# Nanobody substitutions against a ChrR cupin-like domain

The target is a ChrR Cupin-like domain protein from Burkholderiaceae: MTHKDIAIHEANAGRRLHTIEEHAWAPMLIEGTRHPGFWIIPIVDDESGAWTSYWMRLDAGAKSLFHTHASTELLFVMDGIYTDQDGTDFSPRQAVTYPAGTSHWSHSREGCTVLVVTNAESTL

The starting nanobody, numbered sequentially like the target: EVQLVESGGGLVQAGGSLRLFCAASGFTVSEEAMAWLRQAPGKRREWVALIDIDDDAVYADSVKDRFTISRDNAKNTVSLQMNSLKPEDTAIYFCARFKQGIATLWGQGTQVTVSS

Modelled complex:
């Protein structure tokens, strides 16, 4: 294991800019199978592997599978409306957190783009 | 050792065709989602085509109807048939193994150059 040096690391030396570009949307996979209507742009995990994040786009009418959050998940709506199974809508600039162990499915009638952040132990 | 090796690249005239091959060793391609990505000079690597474990294929809009991804499970290979090539298809093409939407293994790449 590399020792953390007592020297101060400049933040700009290791920063990485991540930008949503239309050509970068890749198909979302669940255990190797394409999940229609879901697209992902991964944001590189931290070097420790403690967390992961990605942008996710839902096409209009896309519905998730019923799933259980292995870890706390934060979801931030960037565009469109993300709708939970109980009919609750989340709009741009809203953030929702799902505690570990909770289960649901979700959808987007008109499509949406969200940022997802979760613990790296949780895999989709 | 787990490895992907691409081949089949070269120089081709616009409107022409090429077929790329990707040989996998150390794992079974039929058990993984496999993809082709490309990187043009000065640009970010972008996905081009993906085939999932159920043989469903999906393509980036820029290559849809021109490129075809396929898998030969007996040979443990993935291929990319590229038709109606354009100069903007010029890039290094990489075969990749995908898990959970993230490329986890890459080949060394094969150069495709499309001249006008």
């Amino acid at each position: 294991m590399t020792h953390k040096d007592i020297a101060i690391h400049e933040a700009n030396a290791g920063r990485r800019l991540h930008t949503i570009e239309e050509h970068a949307w890749a198909p979302m996979l669940i255990e190797g199978t394409r999940h229609p209507g879901f697209w992902i742009i991964p944001i590189v995990d931290d070097e420790s592997g403690a967390w992961t994040s990605y942008w996710m786009r839902l096409d209009a009418g896309a519905k998730s599978l019923f799933h259980t959050h292995a870890s706390t998940e934060l979801l931030f709506v960037m565009d469109g409306i993300y709708t939970d199974q109980d009919g609750t809508d989340f709009s741009p600039r809203q953030a929702v957190t799902y505690p570990a162990g909770t289960s649901h499915w979700s959808h987007s009638r008109e499509g949406c783009t969200v940022l997802v952040v979760t613990n790296a132990e949780s895999t989709l | 050792e787990v490895q992907l090796v691409e081949s089949g690249g070269g120089l081709v005239q616009a409107g022409g065709s090429l077929r790329l091959f990707c040989a996998a060793s150390g794992f079974t391609v039929s058990e993984e989602a496999m993809a082709w990505l490309r990187q043009a000079p000065g640009k970010r690597r972008e996905w081009v085509a993906l085939i999932d474990i159920d043989d469903d294929a999906v393509y980036a809009d820029s290559v849809k109807d021109r490129f075809t991804i396929s898998r030969d499970n007996a040979k443990n290979t993935v291929s990319l048939q590229m038709n109606s090539l354009k100069p903007e298809d010029t890039a290094i093409y990489f075969c990749a193994r995908f898990k959970q939407g993230i490329a986890t293994l890459w080949g060394q790449g094969t150069q495709v150059t499309v001249s006008s």

All structures and binding effects here come from computation rather than measurement.

## 1. What do K to S at position 99 and I to F at position 102 do?

Predicted binding is about the same as for the starting design, which remains the template. In CDR3, S99 only grazes target L29, and F102 rests on target P42 as isoleucine did. Binder R44 loses its salt bridge to target E21.

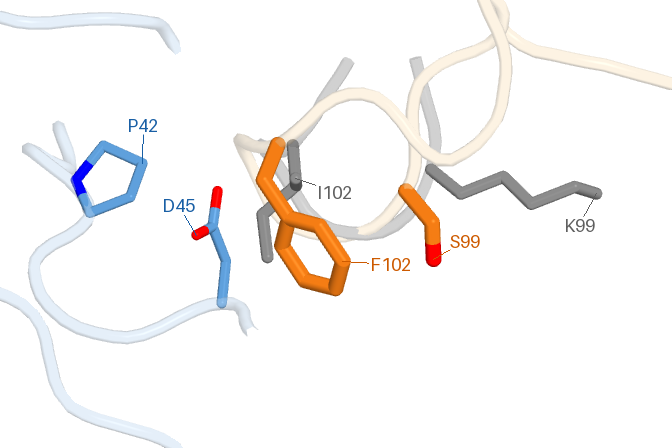
Positions 99 and 102 near target P42 and D45, with old side chains gray, new ones orange and target residues blue. Here and below, any dashes link polar atoms that lie close in one sampled model; the text follows the consensus of the predictions, so the two can differ.

## 2. How about F to Y at position 98, Q to G at 100 and G to Y at 101?

Predicted affinity hardly moves, so the template stays. Binder Y101 packs on target I40 and Y54 and hydrogen-bonds to T52, while Y98 keeps phenylalanine's contact with target L29. Binder W47 loses its hydrogen bond to target W25, possibly offsetting the gains.

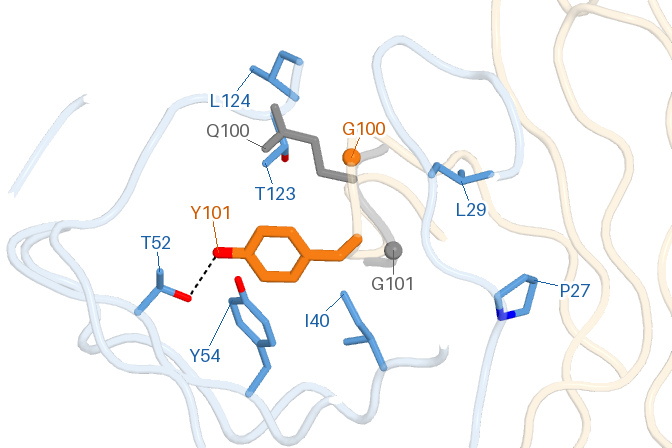
Positions 100 and 101 near target L29, I40, T52 and Y54.

## 3. What about T to K at position 28 with G to Y at 101?

Predicted binding is essentially unchanged, and neither is kept. Position 28, in CDR1, makes no steady contact either way. Binder Y101 covers target I40, T52 and Y54, but neighboring I102 slips off target P42.

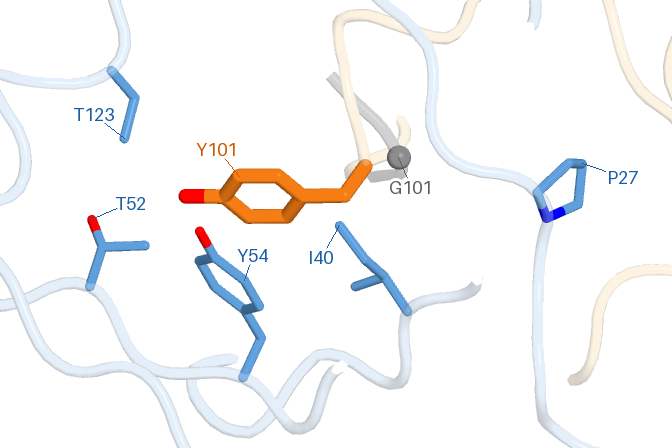
G to Y at 101, near target I40, T52 and Y54.

## 4. What follows from I to L at position 53, V to S at 58 and G to D at 101?

This is expected to be a much weaker binder and is dropped. In the template's CDR2, I53 holds target G32 and V58 packs on target P27, R34 and W39. The variant has no reliable modelled placement, so the cause is unclear.

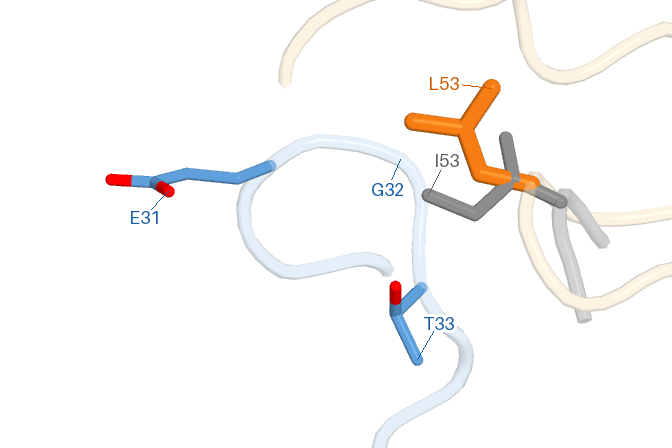
I to L at 53, near target E31, G32 and T33.

## 5. What comes of F to Y at position 98 and T to K at 104?

Predicted affinity increases, and this becomes the template. Binder Y98 retains target L29, adds packing on A26 and P27, and hydrogen-bonds to the P27 backbone, which phenylalanine's side chain cannot do. Binder K104 forms a salt bridge with target D45, where threonine had no steady contact. Either could contribute.

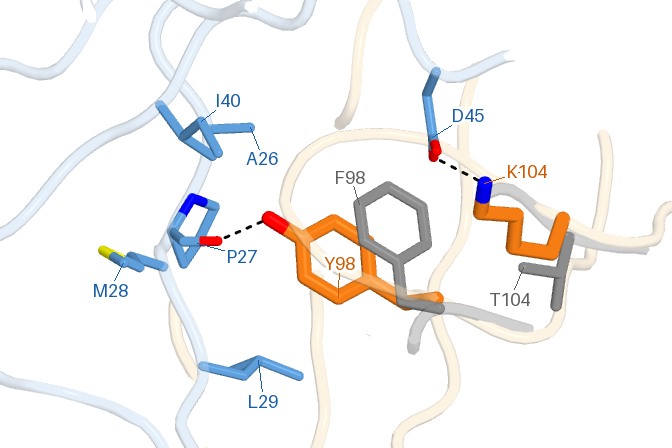
Positions 98 and 104 near target P27, L29 and D45.

## 6. What happens with A to G at position 33 and I to F at 102?

The pair is expected to help, and both carry forward. Binder F102 extends beyond target P42 to D45, T52 and Y54, a patch that plausibly suits a broad ring. In CDR1, G33 only brushes target L29 and G32, like alanine. Since F102 brought no gain in step 1, context may matter.

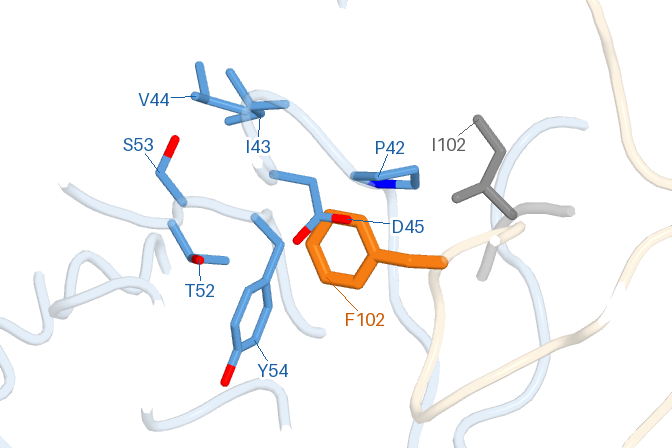
I to F at 102, near target P42, D45, T52 and Y54.

## 7. How do G to D at position 33 and L to I at 50 fare?

Predicted binding is far weaker, so the template stands. Binder D33 presses on target L29 and G32, while position 50 shifts from L29 to P27. Binder D52 loses its hydrogen bond to target R34. A charge against leucine may be unfavorable and displace CDR2.

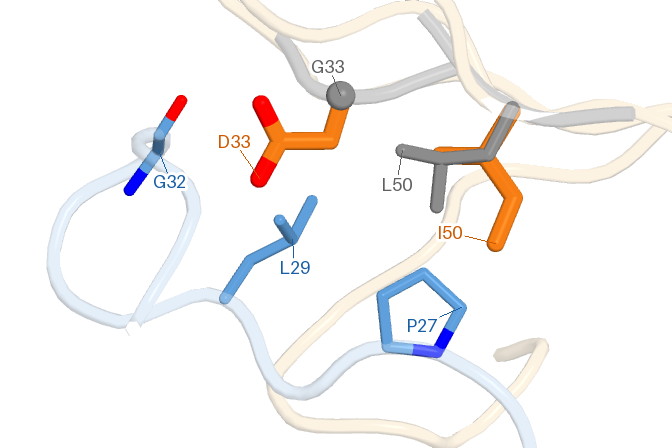
Positions 33 and 50 near target P27, L29 and G32.

## 8. What about G to Y at position 33, L to I at 50 and Y to F at 98?

Predicted affinity decreases sharply, and all are discarded. No dependable pose emerges. Binder F98 lacks the hydroxyl that bonded to target P27, and Y33 may crowd target L29, but their effects cannot be separated.

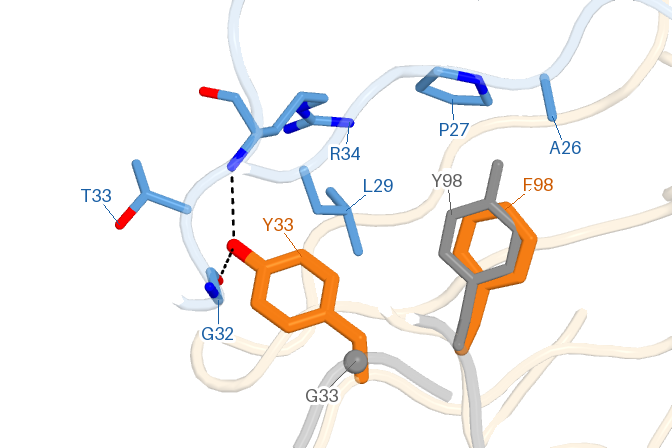
Positions 33 and 98 near target P27, L29 and G32.

## 9. What do D to T at position 52 and F to A at 102 change?

They are expected to hurt greatly and are not kept. Binder T52 loses aspartate's hydrogen bond to the target R34 backbone. Alanine barely reaches target P42, giving up the ring's wider packing. The binder's D54 and K104 also lose their bonds to target T33 and D45, respectively.

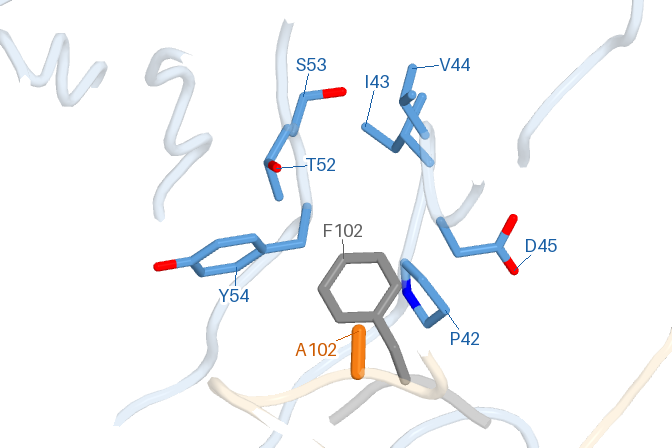
F to A at 102, near target P42, D45 and Y54.

## 10. What results from T to K at position 28, Q to G at 100 and G to Y at 101?

Predicted binding is stronger, making this the template. Binder G100 gives up glutamine's bonds to target L29 and Y54. However, Y101 packs on target M28, I40, Y54 and T123 and hydrogen-bonds to the backbone at S122 and T123. Binder K28 makes no steady contact. Y101 brought no net gain earlier, so it may depend on the surrounding substitutions.

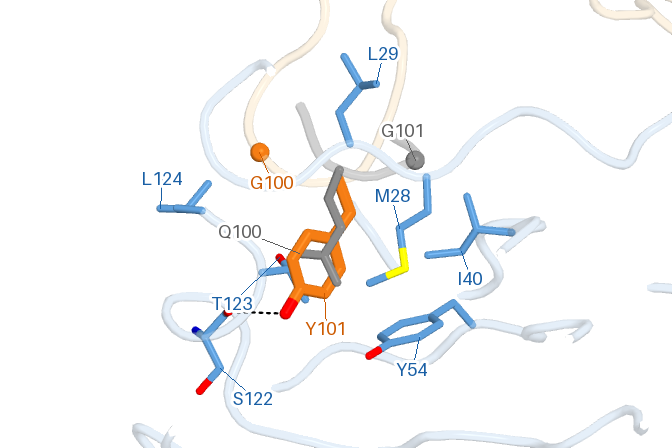
Positions 100 and 101 near target M28, I40, Y54 and T123.

## 11. How do Y to E at position 101, F to P at 102 and K to T at 104 perform?

The result is expected to be a far weaker binder and is set aside. Binder E101 merely skims target I40, P102 retains only target P42, and T104 has no steady partner. Losing both rings probably leaves this largely hydrophobic patch poorly covered.

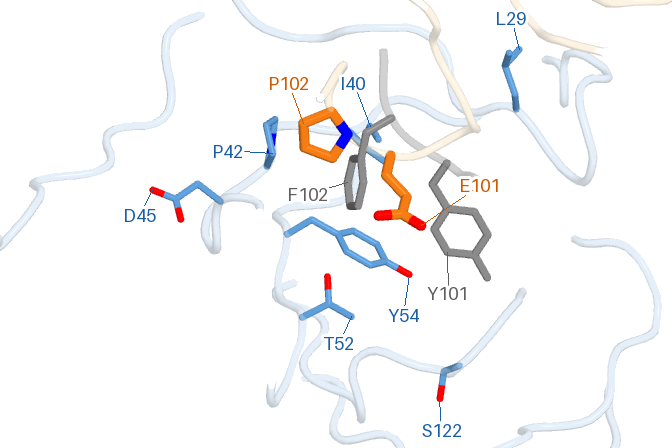
Positions 101 and 102 near target I40, P42 and Y54.

## 12. What is the effect of D to N at position 52 and V to Q at 58?

Predicted affinity decreases, and the template is retained. Binder Q58 gains a hydrogen bond to target R34 but leaves P27. Binder N52 loses the bond to the R34 backbone despite resembling aspartate, suggesting that the charged carboxylate matters.

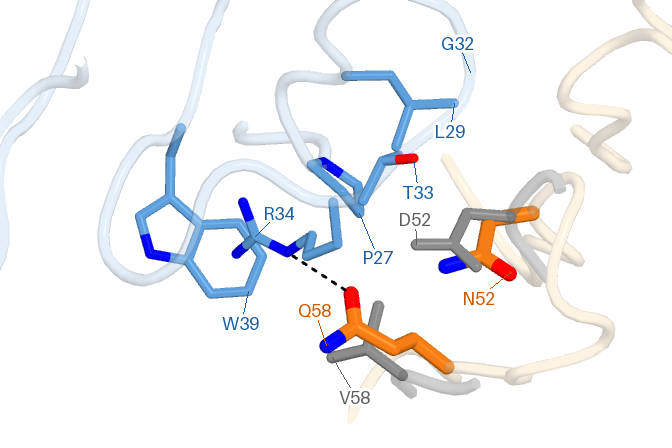
Positions 52 and 58 near target P27, T33 and R34.

## 13. What about G to E at position 33, Y to R at 98 and Y to F at 101?

Predicted binding is much weaker, and none carries forward. Without a trustworthy pose, contacts cannot explain this. Both binder tyrosines had hydrogen-bonded to the target's backbone, and the new charges might suit target L29 poorly.

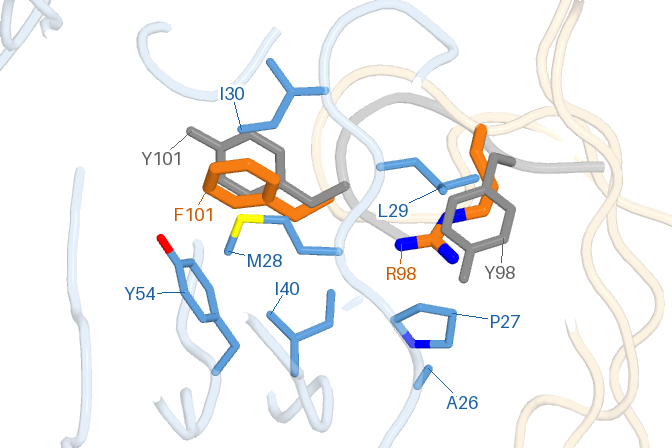
Positions 98 and 101 near target P27, L29 and I40.

## 14. What happens with G to N at position 33 and D to Y at 56?

Predicted affinity falls steeply, leaving the template in place. Binder N33 and Y56 gain packing on target L29 and R34, respectively, but binder L50 loses target P27 and L29. Asparagine is neutral, so size may be the problem at position 33.

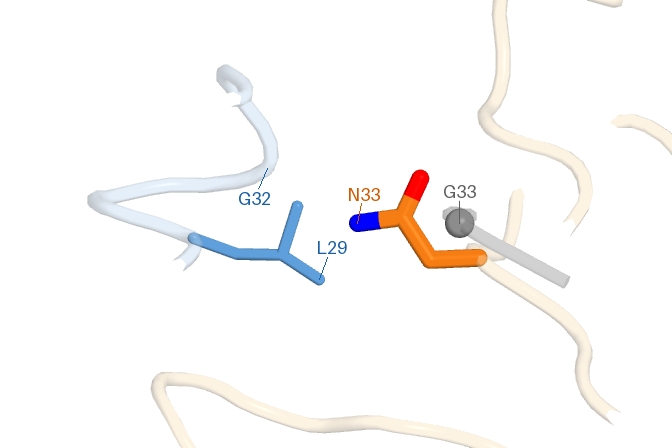
G to N at 33, near target L29 and G32.

## 15. What do Y to S at position 98 and G to F at 100 bring?

Both are dropped, as the pair is expected to hurt badly. Binder S98 loses the bond to target P27 and scarcely reaches L29. F100 gains packing on target I30, apparently too little to compensate.

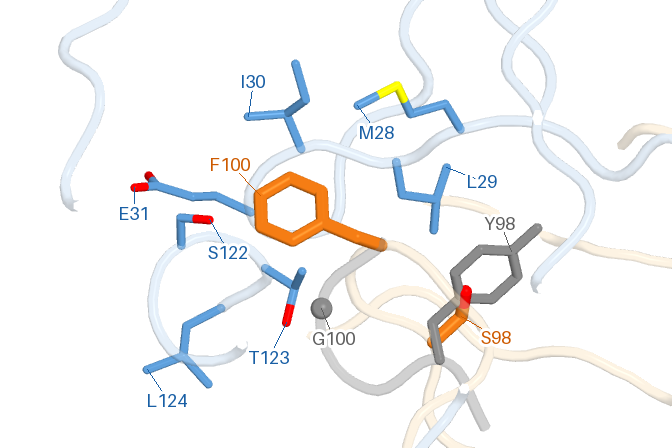
Positions 98 and 100 near target L29 and I30.

## 16. How do E to K at position 32, V to F at 58 and K to S at 99 fare?

This is expected to be a stronger binder and becomes the template. Binder F58 packs on target R34, where a ring can suit arginine, but leaves P27. S99 gives up packing on target L124, and binder position 32 still has no steady contact. The contacts do not clearly explain the gain, though removing glutamate could ease repulsion from the acidic target.

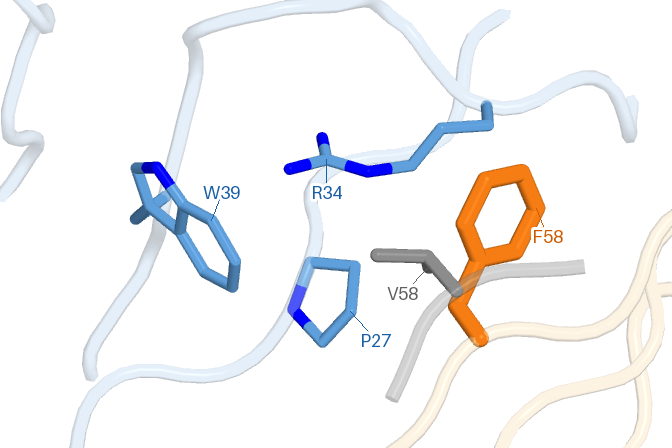
V to F at 58, near target P27, R34 and W39.

## 17. What follows from D to Y at position 54, S to I at 99 and Y to R at 101?

Predicted binding is weaker, so the template stays. Binder position 54 trades its hydrogen bond to target T33 for packing, and I99 finds no steady partner. R101 forms a salt bridge with target E121 but loses packing on target I30 and Y54. Binder K104 loses its own bridge to E121, so that pairing merely changes hands.

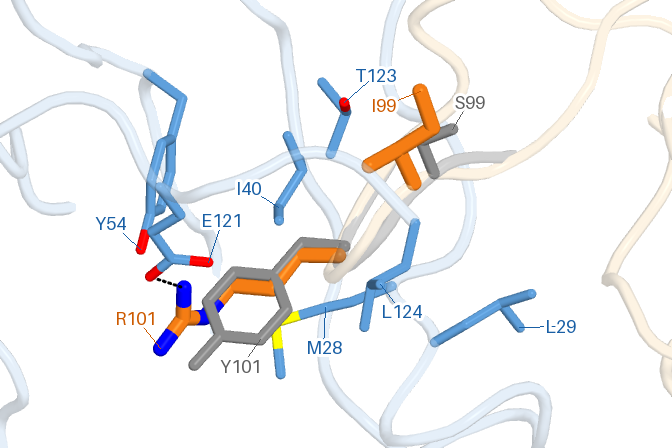
Positions 99 and 101 near target I40, Y54 and E121.

## 18. What about G to F at position 33 and L to V at 50?

Predicted affinity decreases greatly, and neither is kept. No convincing pose is found. Phenylalanine may crowd target L29, while valine may be too short to replace leucine against target P27 and L29.

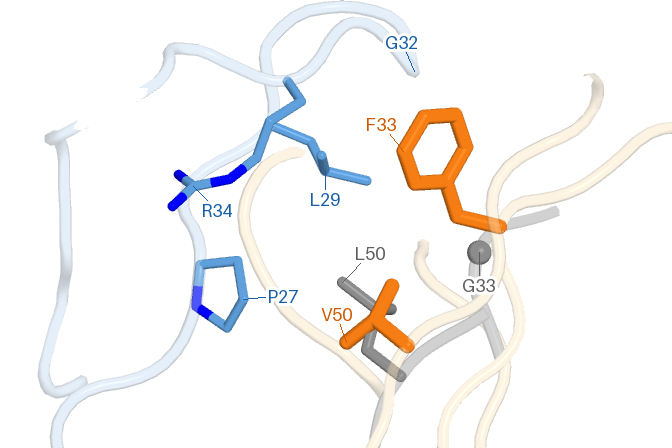
Positions 33 and 50 near target P27, L29 and G32.

## 19. What do D to T at position 52 and Y to H at 98 do?

They are expected to hurt and are not adopted. Binder H98 still packs on target L29 but loses the bond to P27. Binder T52 forfeits the bond to target R34, and D54 again releases target T33, suggesting that D52 steadies CDR2.

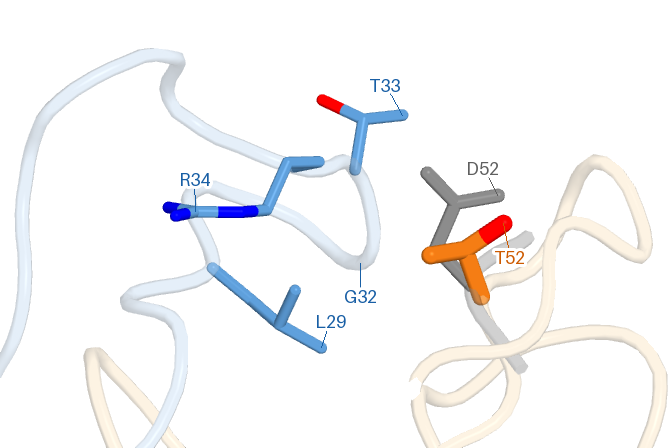
D to T at 52, near target T33 and R34.

## What does this target want from a binder?

The best design comes from step 16, with predicted binding far stronger than at the start: EVQLVESGGGLVQAGGSLRLFCAASGFKVSEKGMAWLRQAPGKRREWVALIDIDDDAFYADSVKDRFTISRDNAKNTVSLQMNSLKPEDTAIYFCARYSGYFAKLWGQGTQVTVSS

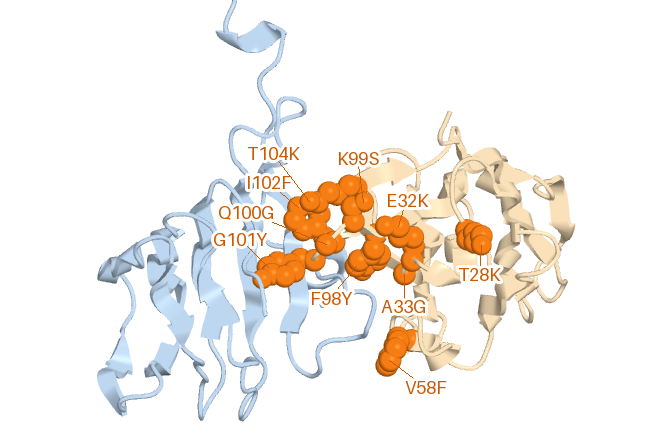
The final complex, with the target pale blue, the binder pale orange and side chains that differ from the start as orange spheres.

The predictions favor an aromatic CDR3: Y98 against target P27 and L29, Y101 over target M28, I30, I40 and Y54, and F102 over target I40, P42 and Y54. Both tyrosines also hydrogen-bond to the target's backbone. Lysine at 104 complements target D45 and E121.

In CDR2, they favor keeping L50 against target P27 and L29, I53 against target G32, and the aspartates at 52 and 54 that bond to target R34 and T33. Binder F58 adds a ring against R34, and framework W47 covers target A26, P27 and W39.

They disfavor anything larger than alanine at binder position 33, replacing D52 or L50, and exchanging the CDR3 rings for small or charged residues. Because substitutions came in groups, these preferences are inferred from recurring patterns.